The target is a VPS9 domain-containing protein from Bacillales.

Target sequence: MLVEEAKKRIEYLQEYIRMIENYTPTTMEEEAVYLYVQLESVTKVVQELNKKGYRIGNRKLTTVDVSNIIRAKPKDEMHELAKRMFTKNRKRGSRYW

Starting minibinder: SLEEEIEQLERELRELREVRRDTRRQLREVKKAMRQGESPAEDFRYNVLLEILSTAEAAIRKLEAELAAARAAAQ

This is the structural model for those sequences.
């Protein structure tokens, strides 16, 4: 890796941390995108949301519920990032297909 | 000039060494915070900070080699 590429990668990763540290999710949907950016796994996001007690009516969330949340029209910058990452991960054979 | 190149490399090294120091400090803070309760967010920060550190260390090694070569050429 060239030194200039390393500097750009470091800058990207530092901004990434800053975005996550400054985001306060207040809804299930915000929590889902927030977790997805960090975990990059729909399955792990489902597990964390259900563990936190989120439900759809009386049932637990599924991977379809979370993928639909991520693919919806973005509501904020974190949602936009999550959707971009989701699209990229699908092309690379993401576990959620 | 060669002298300007050396000064530029020295500046870049100082900047990356500062990133390394700051990243090591943040890693210590995250390790303390990982003791309880916030596993996914703290695991994420830890892993990203490790990547920053690894990237900075690799760049520092390259710049140190370039600086050594430039200094040798200037003698």
């Amino acid at each position: 890796m060239l030194v200039e590429e390393a500097k750009k990668r470091i800058e990207y990763l530092q901004e990434y941390i800053r975005m996550i540290e400054n985001y306060t999710p207040t809804t299930m949907e915000e929590e889902a995108v927030y977790l997805y950016v960090q975990l990059e796994s729909v399955t792990k996001v489902v597990q964390e949301l259900n563990k936190k007690g989120y439900r759809i009516g009386n049932r637990k969330l599924t991977t379809v519920d979370v993928s639909n949340i991520i693919r919806a029209k973005p509501k904020d910058e974190m949602h936009e990032l999550a959707k971009r990452m989701f699209t990229k991960n699908r092309k690379r054979g993401s576990r959620y297909w | 000039s060669l002298e300007e190149e050396i000064e530029q490399l020295e500046r870049e090294l100082r900047e990356l060494r500062e990133v390394r120091r700051d990243t090591r400090r943040q890693l210590r803070e995250v390790k303390k915070a990982m003791r309880q309760g916030e596993s996914p967010a703290e695991d994420f920060r830890y892993n990203v900070l490790l990547e920053i550190l690894s990237t900075a260390e690799a760049a520092i090694r390259k710049l140190e080699a370039e600086l050594a070569a430039a200094r040798a050429a200037a003698q």

Every structure here, and every gain, loss or lack of change, is computed rather than measured.

Is complex formation predicted to be favoured or disfavoured by V48L+K62E? Neither, so the starting design remains the reference, the best design so far and the one on which swaps are made. On the binder's second helix, Leu48 keeps valine's contact with target Ile17 but trades Leu13 for Tyr16. Glu62 rests against target Val3 as lysine did, despite the reversed charge.

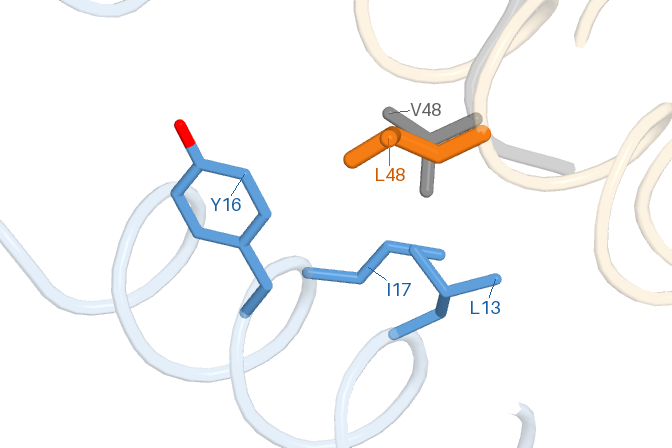
V48L with target Leu13, Tyr16 and Ile17, showing the old side chain in gray, the new in orange and target residues in blue. Dashes in these pictures mark polar contacts in a single prediction; some don't hold up in repeat predictions, and the text doesn't count them.

What consequence does I52T+A59W have for predicted binding? It becomes weaker, and the reference stays. Binder Ile52 lies against target Ile10, Leu13 and Gln14, whereas the smaller, polar threonine reaches only Ile10. Farther along the second helix, Trp59 covers target Met1, Leu2, Val3 and Ala6 where alanine made little contact, but binder Lys62 and Leu63 lose Val3. Either swap could be responsible.

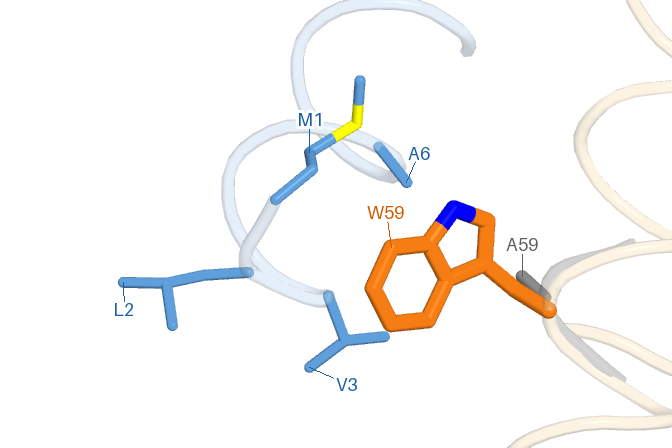
A59W with target Met1, Leu2, Val3 and Ala6.

Is modelled binding diminished in the E12Y+I52F variant? Yes, greatly, and both swaps are dropped. In the reference, Glu12 on the first helix forms a salt bridge with target Lys7, and Ile52 sits on a largely hydrophobic patch. The variant cannot be placed reliably on the target, so it offers no contacts to explain the loss.

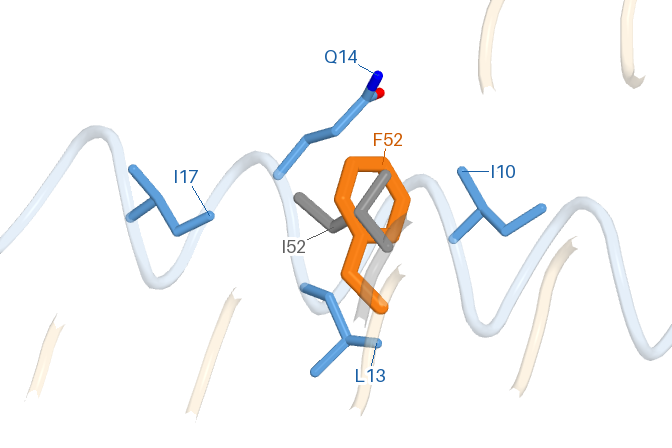
I52F with target Ile10, Leu13, Gln14 and Ile17.

Does I52F+L63W favour or disfavour the computed complex? It strongly disfavours it, and the reference stands. Binder Leu63 ordinarily touches target Val3, but again the variant has no dependable placement. The shared swap suggests that a bulky, rigid ring fits poorly at position 52, though it is not tested alone.

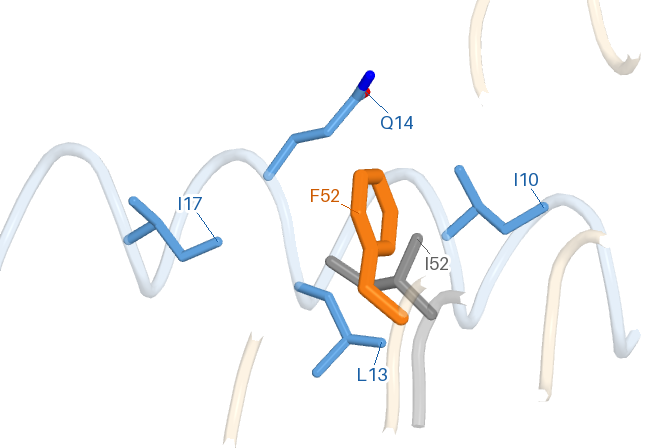
I52F with target Ile10, Leu13, Gln14 and Ile17.

What does V19F+A41H do to predicted binding? It leaves it about the same, so neither swap is kept. Phe19, on the first helix, settles against target Ile10, which valine only grazed. On the second, His41 hydrogen-bonds to target Tyr34 and Gln38, as alanine's side chain cannot. Added contacts evidently need not bring a gain.

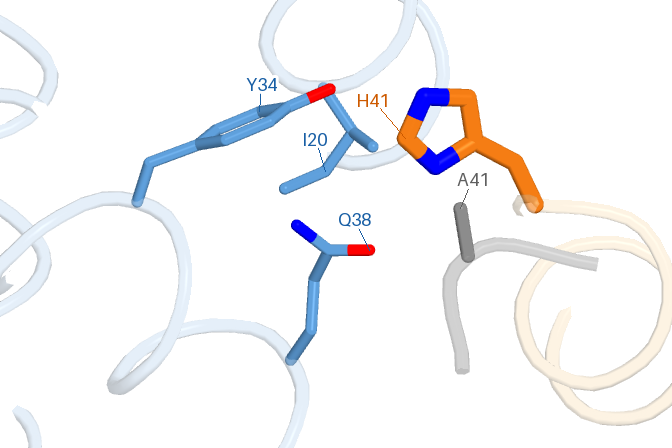
A41H with target Ile20, Tyr34 and Gln38.

Is predicted binding diminished in the E12Q+L49W+E51W variant? No, it is about level, and the reference is retained. Binder positions 12 and 51 give up salt bridges to target Lys7 and Arg9, though Trp51 still touches Leu13. Trp49 keeps leucine's contact with target Ile17 and hydrogen-bonds to Glu21, which loses its bridge to binder Arg45. Either these bridges matter little or new contacts compensate.

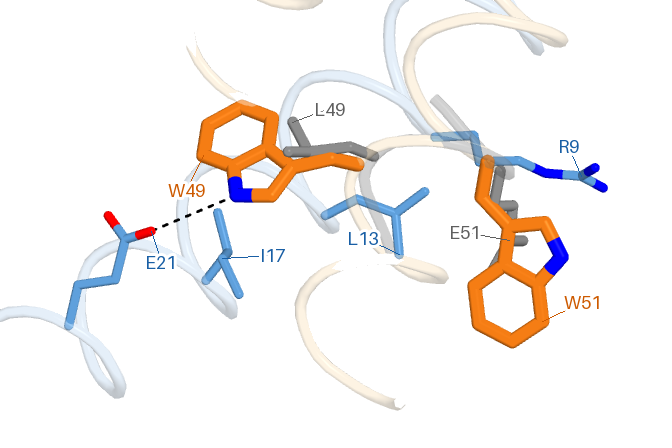
E51W+L49W with target Arg9, Leu13, Ile17 and Glu21.

Is complex formation expected to be favoured or disfavoured by V48I+L49M? Neither, and the swaps are set aside. Ile48 adds target Tyr16 to valine's contacts with Leu13 and Ile17, while Met49 takes leucine's place against Ile17. This surface seems to accept modest changes in hydrophobic shape.

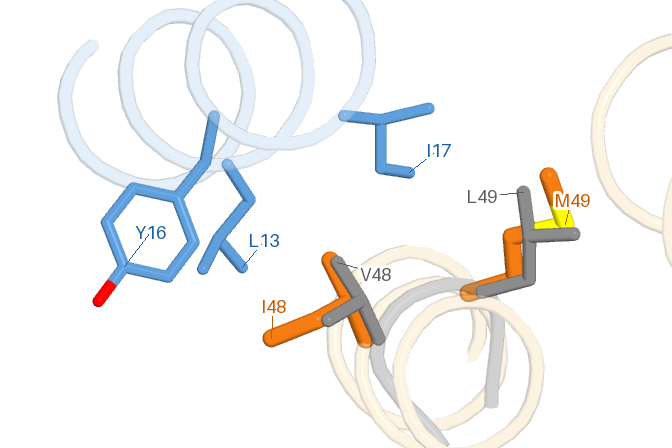
V48I+L49M with target Leu13, Tyr16 and Ile17.

What consequence does E12D+E51M have for modelled binding? Essentially none, so the reference holds. The shorter Asp12 preserves the salt bridge to target Lys7 and touches Val3, but lies near the like charge of Glu4. Met51 forfeits the bridge to target Arg9, keeps Leu13 and reaches Trp97. Binder position 51 thus appears not to require a charge.

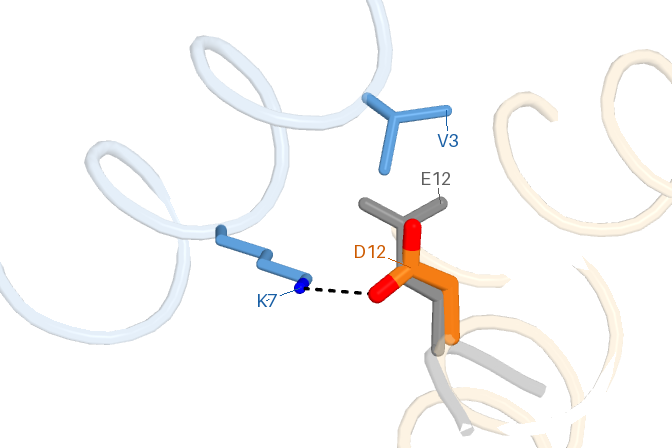
E12D with target Val3 and Lys7.

Is computed binding diminished in the P40H+F44V variant? No, it is enhanced, and this variant becomes the reference. Early in the second helix, His40 lies against target Leu39, which proline scarcely reached. Val44 retains phenylalanine's contacts with target Tyr16 and Gln38 but lets go of Ile20. Longer reach at 40, less bulk at 44, or both may help.

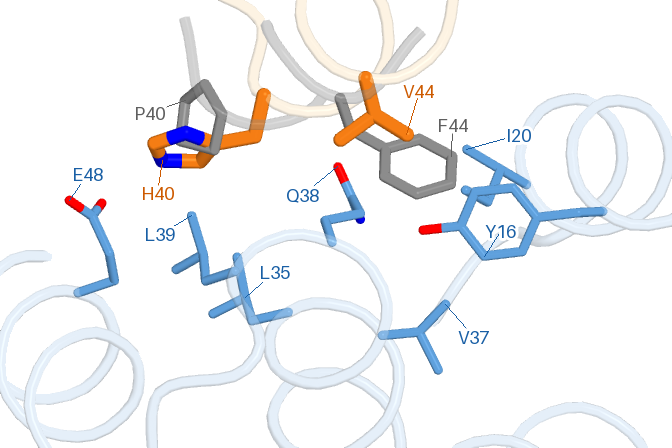
F44V+P40H with target Tyr16, Ile20, Gln38, Leu39 and Glu48.

Does A41T+R45K favour or disfavour the predicted complex? It favours it, and both swaps enter the reference. Thr41 keeps alanine's backbone hydrogen bond to target Gln38, adds a side-chain bond to it and touches Ile20. Lys45, like arginine, rests on target Ile17 and forms a salt bridge with Glu21. Threonine's hydroxyl and methyl plausibly suit this partly polar, partly oily spot, but the two swaps are not tested separately.

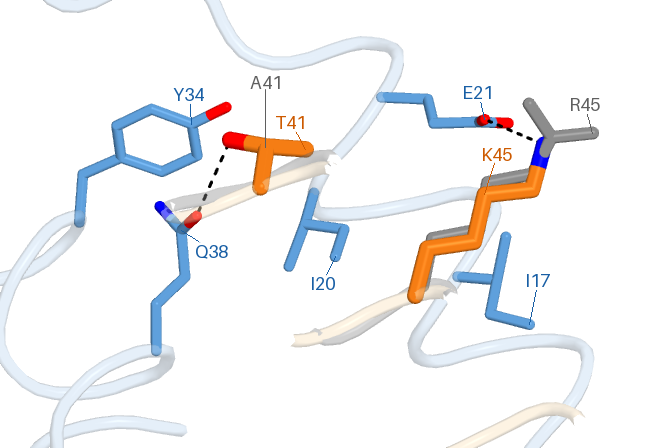
A41T+R45K with target Ile17, Ile20, Glu21, Tyr34 and Gln38.

How does Q8H+A58G affect predicted binding? Hardly at all, and the reference is unchanged. Neither binder position, 8 on the first helix or 58 on the second, touches the target steadily before or after. Binder Glu12 no longer packs closely against target Lys7, at no evident cost.

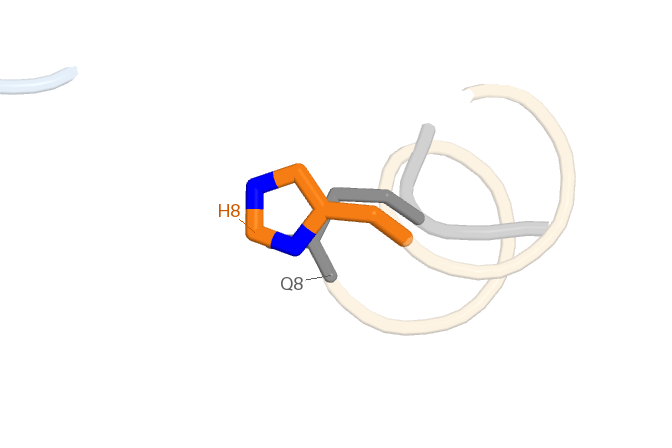
Q8H, with no target residue near enough to be drawn.

Is modelled binding diminished in the E12S+H40I+L63A variant? No, it is enhanced, and all three swaps pass into the reference. Ser12 hydrogen-bonds to target Lys7 without glutamate's like charge beside Glu4, while binder Glu15 takes over the salt bridge to Lys7. Ile40 loses histidine's hydrogen bond to target Glu48 but fits against Gln38, Leu39 and Glu48. Ala63 largely withdraws from target Val3. Reduced repulsion and better packing are plausible causes, with no single swap shown to be responsible.

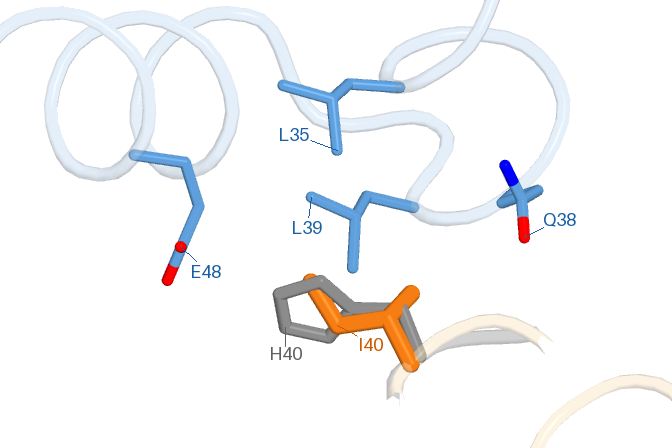
H40I with target Leu35, Gln38, Leu39 and Glu48.

Is complex formation predicted to be favoured or disfavoured by V48I+A56K+E66V? It is strongly disfavoured, and the variant is discarded. Ile48 meets target Leu13, Tyr16 and Ile17 just as valine does, and Val66 loses only a glancing contact with Val3. Lys56 presses on target Ile10, which alanine merely brushed. Meanwhile binder Val19 loses target Ile10, and binder Ile52 loses target Gln14. Since V48I is tolerated in an earlier variant, a long, charged residue crowding Ile10 is a reasonable but unproven suspect.

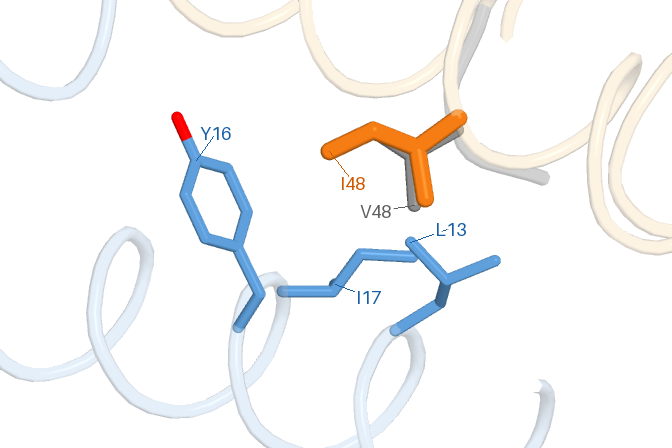
V48I with target Leu13, Tyr16 and Ile17.

What consequence does I40P+E66Q have for computed binding? It becomes weaker, so the reference stays. The restored proline only skims target Gln38, surrendering isoleucine's packing there and on Leu39 and Glu48. Gln66, like glutamate, hardly touches target Val3. The contacts make position 40 the likelier cause.

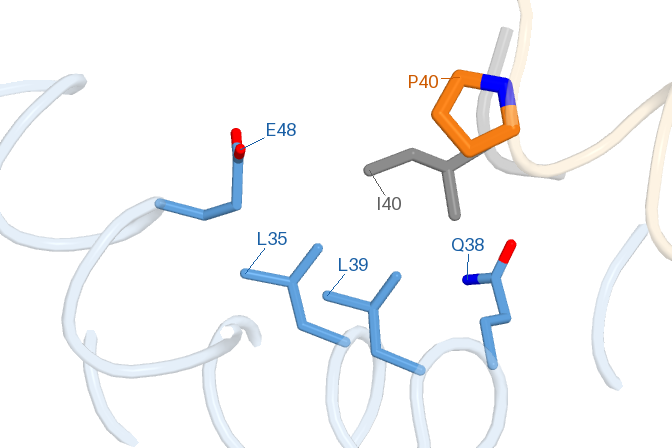
I40P with target Leu35, Gln38, Leu39 and Glu48.

Is predicted binding diminished in the T55L+A56H variant? Yes, and neither swap is kept. Leu55 adds target Arg9 to threonine's contacts with Ala6 and Ile10, and His56 moves onto Ile10. On the first helix, however, binder Ser12 and Glu15 lose their bonds to target Lys7, and Val19 loses target Ile10. As with Lys56, bulk here may displace the neighbouring helix.

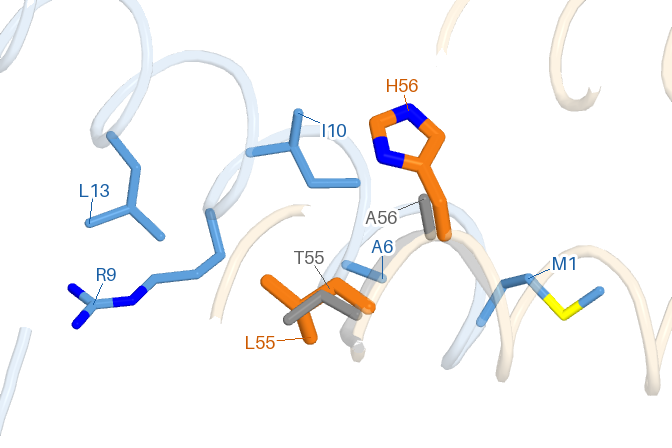
T55L+A56H with target Met1, Ala6, Arg9, Ile10 and Leu13.

Does K31E+T55I favour or disfavour the modelled complex? Neither, and the reference stands. Position 31, on the first helix, has no lasting target contact with either charge. Ile55 keeps target Ala6 and Ile10 and adds Arg9, as leucine did. This tolerance casts further suspicion on His56 in the preceding variant.

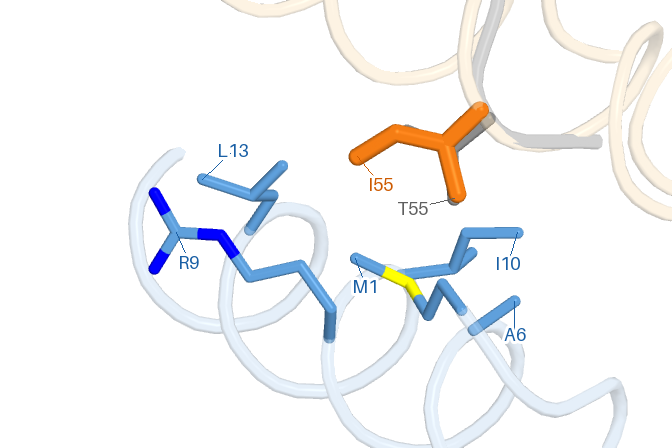
T55I with target Met1, Ala6, Arg9, Ile10 and Leu13.

What does E15N+L49S+I52F do to predicted binding? It makes it much weaker, and the swaps are dropped. Asn15 loses the salt bridge to target Lys7, and the small, polar Ser49 loses leucine's contact with target Ile17. Phe52 still meets target Ile10, Leu13 and Gln14, so its contacts reveal no defect, although every variant carrying it fares far worse. All three swaps may contribute.

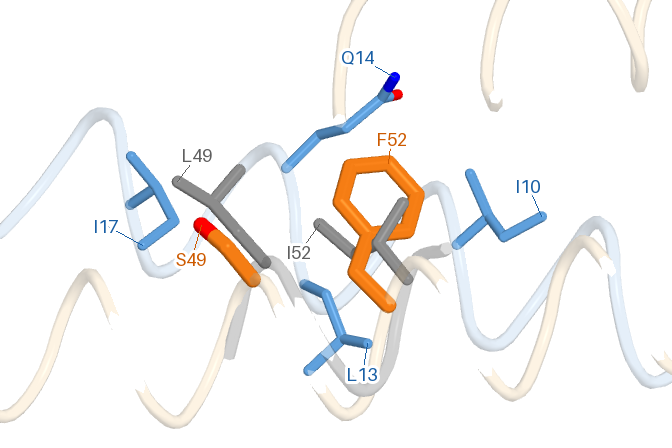
I52F+L49S with target Ile10, Leu13, Gln14 and Ile17.

The best design overall carries E12S+P40I+A41T+F44V+R45K+L63A. It is predicted to bind far better than the starting design, with a confidently modelled interface.

Final sequence: SLEEEIEQLERSLRELREVRRDTRRQLREVKKAMRQGESITEDVKYNVLLEILSTAEAAIRKAEAELAAARAAAQ

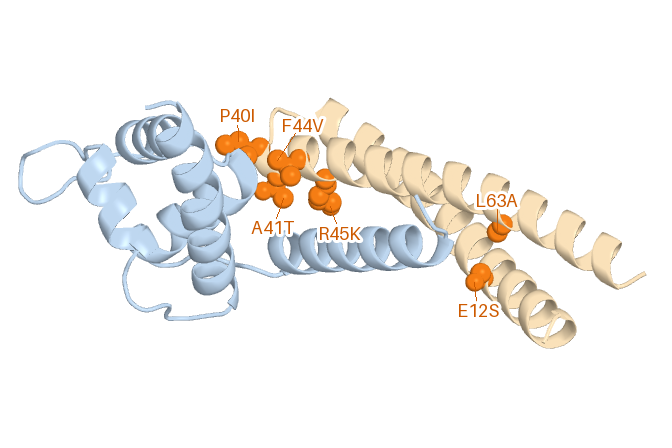
The final complex, with the target in pale blue, the binder in pale orange and side chains that differ from the start as orange spheres.

The predictions favour a binder whose second helix lays medium-sized aliphatic side chains along the target's hydrophobic stripe of Ile10, Leu13, Tyr16 and Ile17. Binder Ile52 looks the least replaceable. Val48 and Leu49 accept other hydrophobic residues in several variants, and position 55 takes threonine or isoleucine. Near target Gln38 and Leu39, the preferred combination is isoleucine at 40 for packing, threonine at 41 for hydrogen bonding and a compact valine at 44.

Around that core, the favoured design pairs Lys45 with target Glu21, and Ser12 and Glu15 with target Lys7, while Val19 rests on target Ile10. Binder Glu51 bridges to target Arg9 and binder Lys62 lies against the target's first residues, but neither charge seems essential. The changes to avoid, all inferred from combined swaps, are phenylalanine or threonine at 52, bulky residues at 56, proline at 40, and losing the hydrophobic side chain at 49 together with the acid at 15.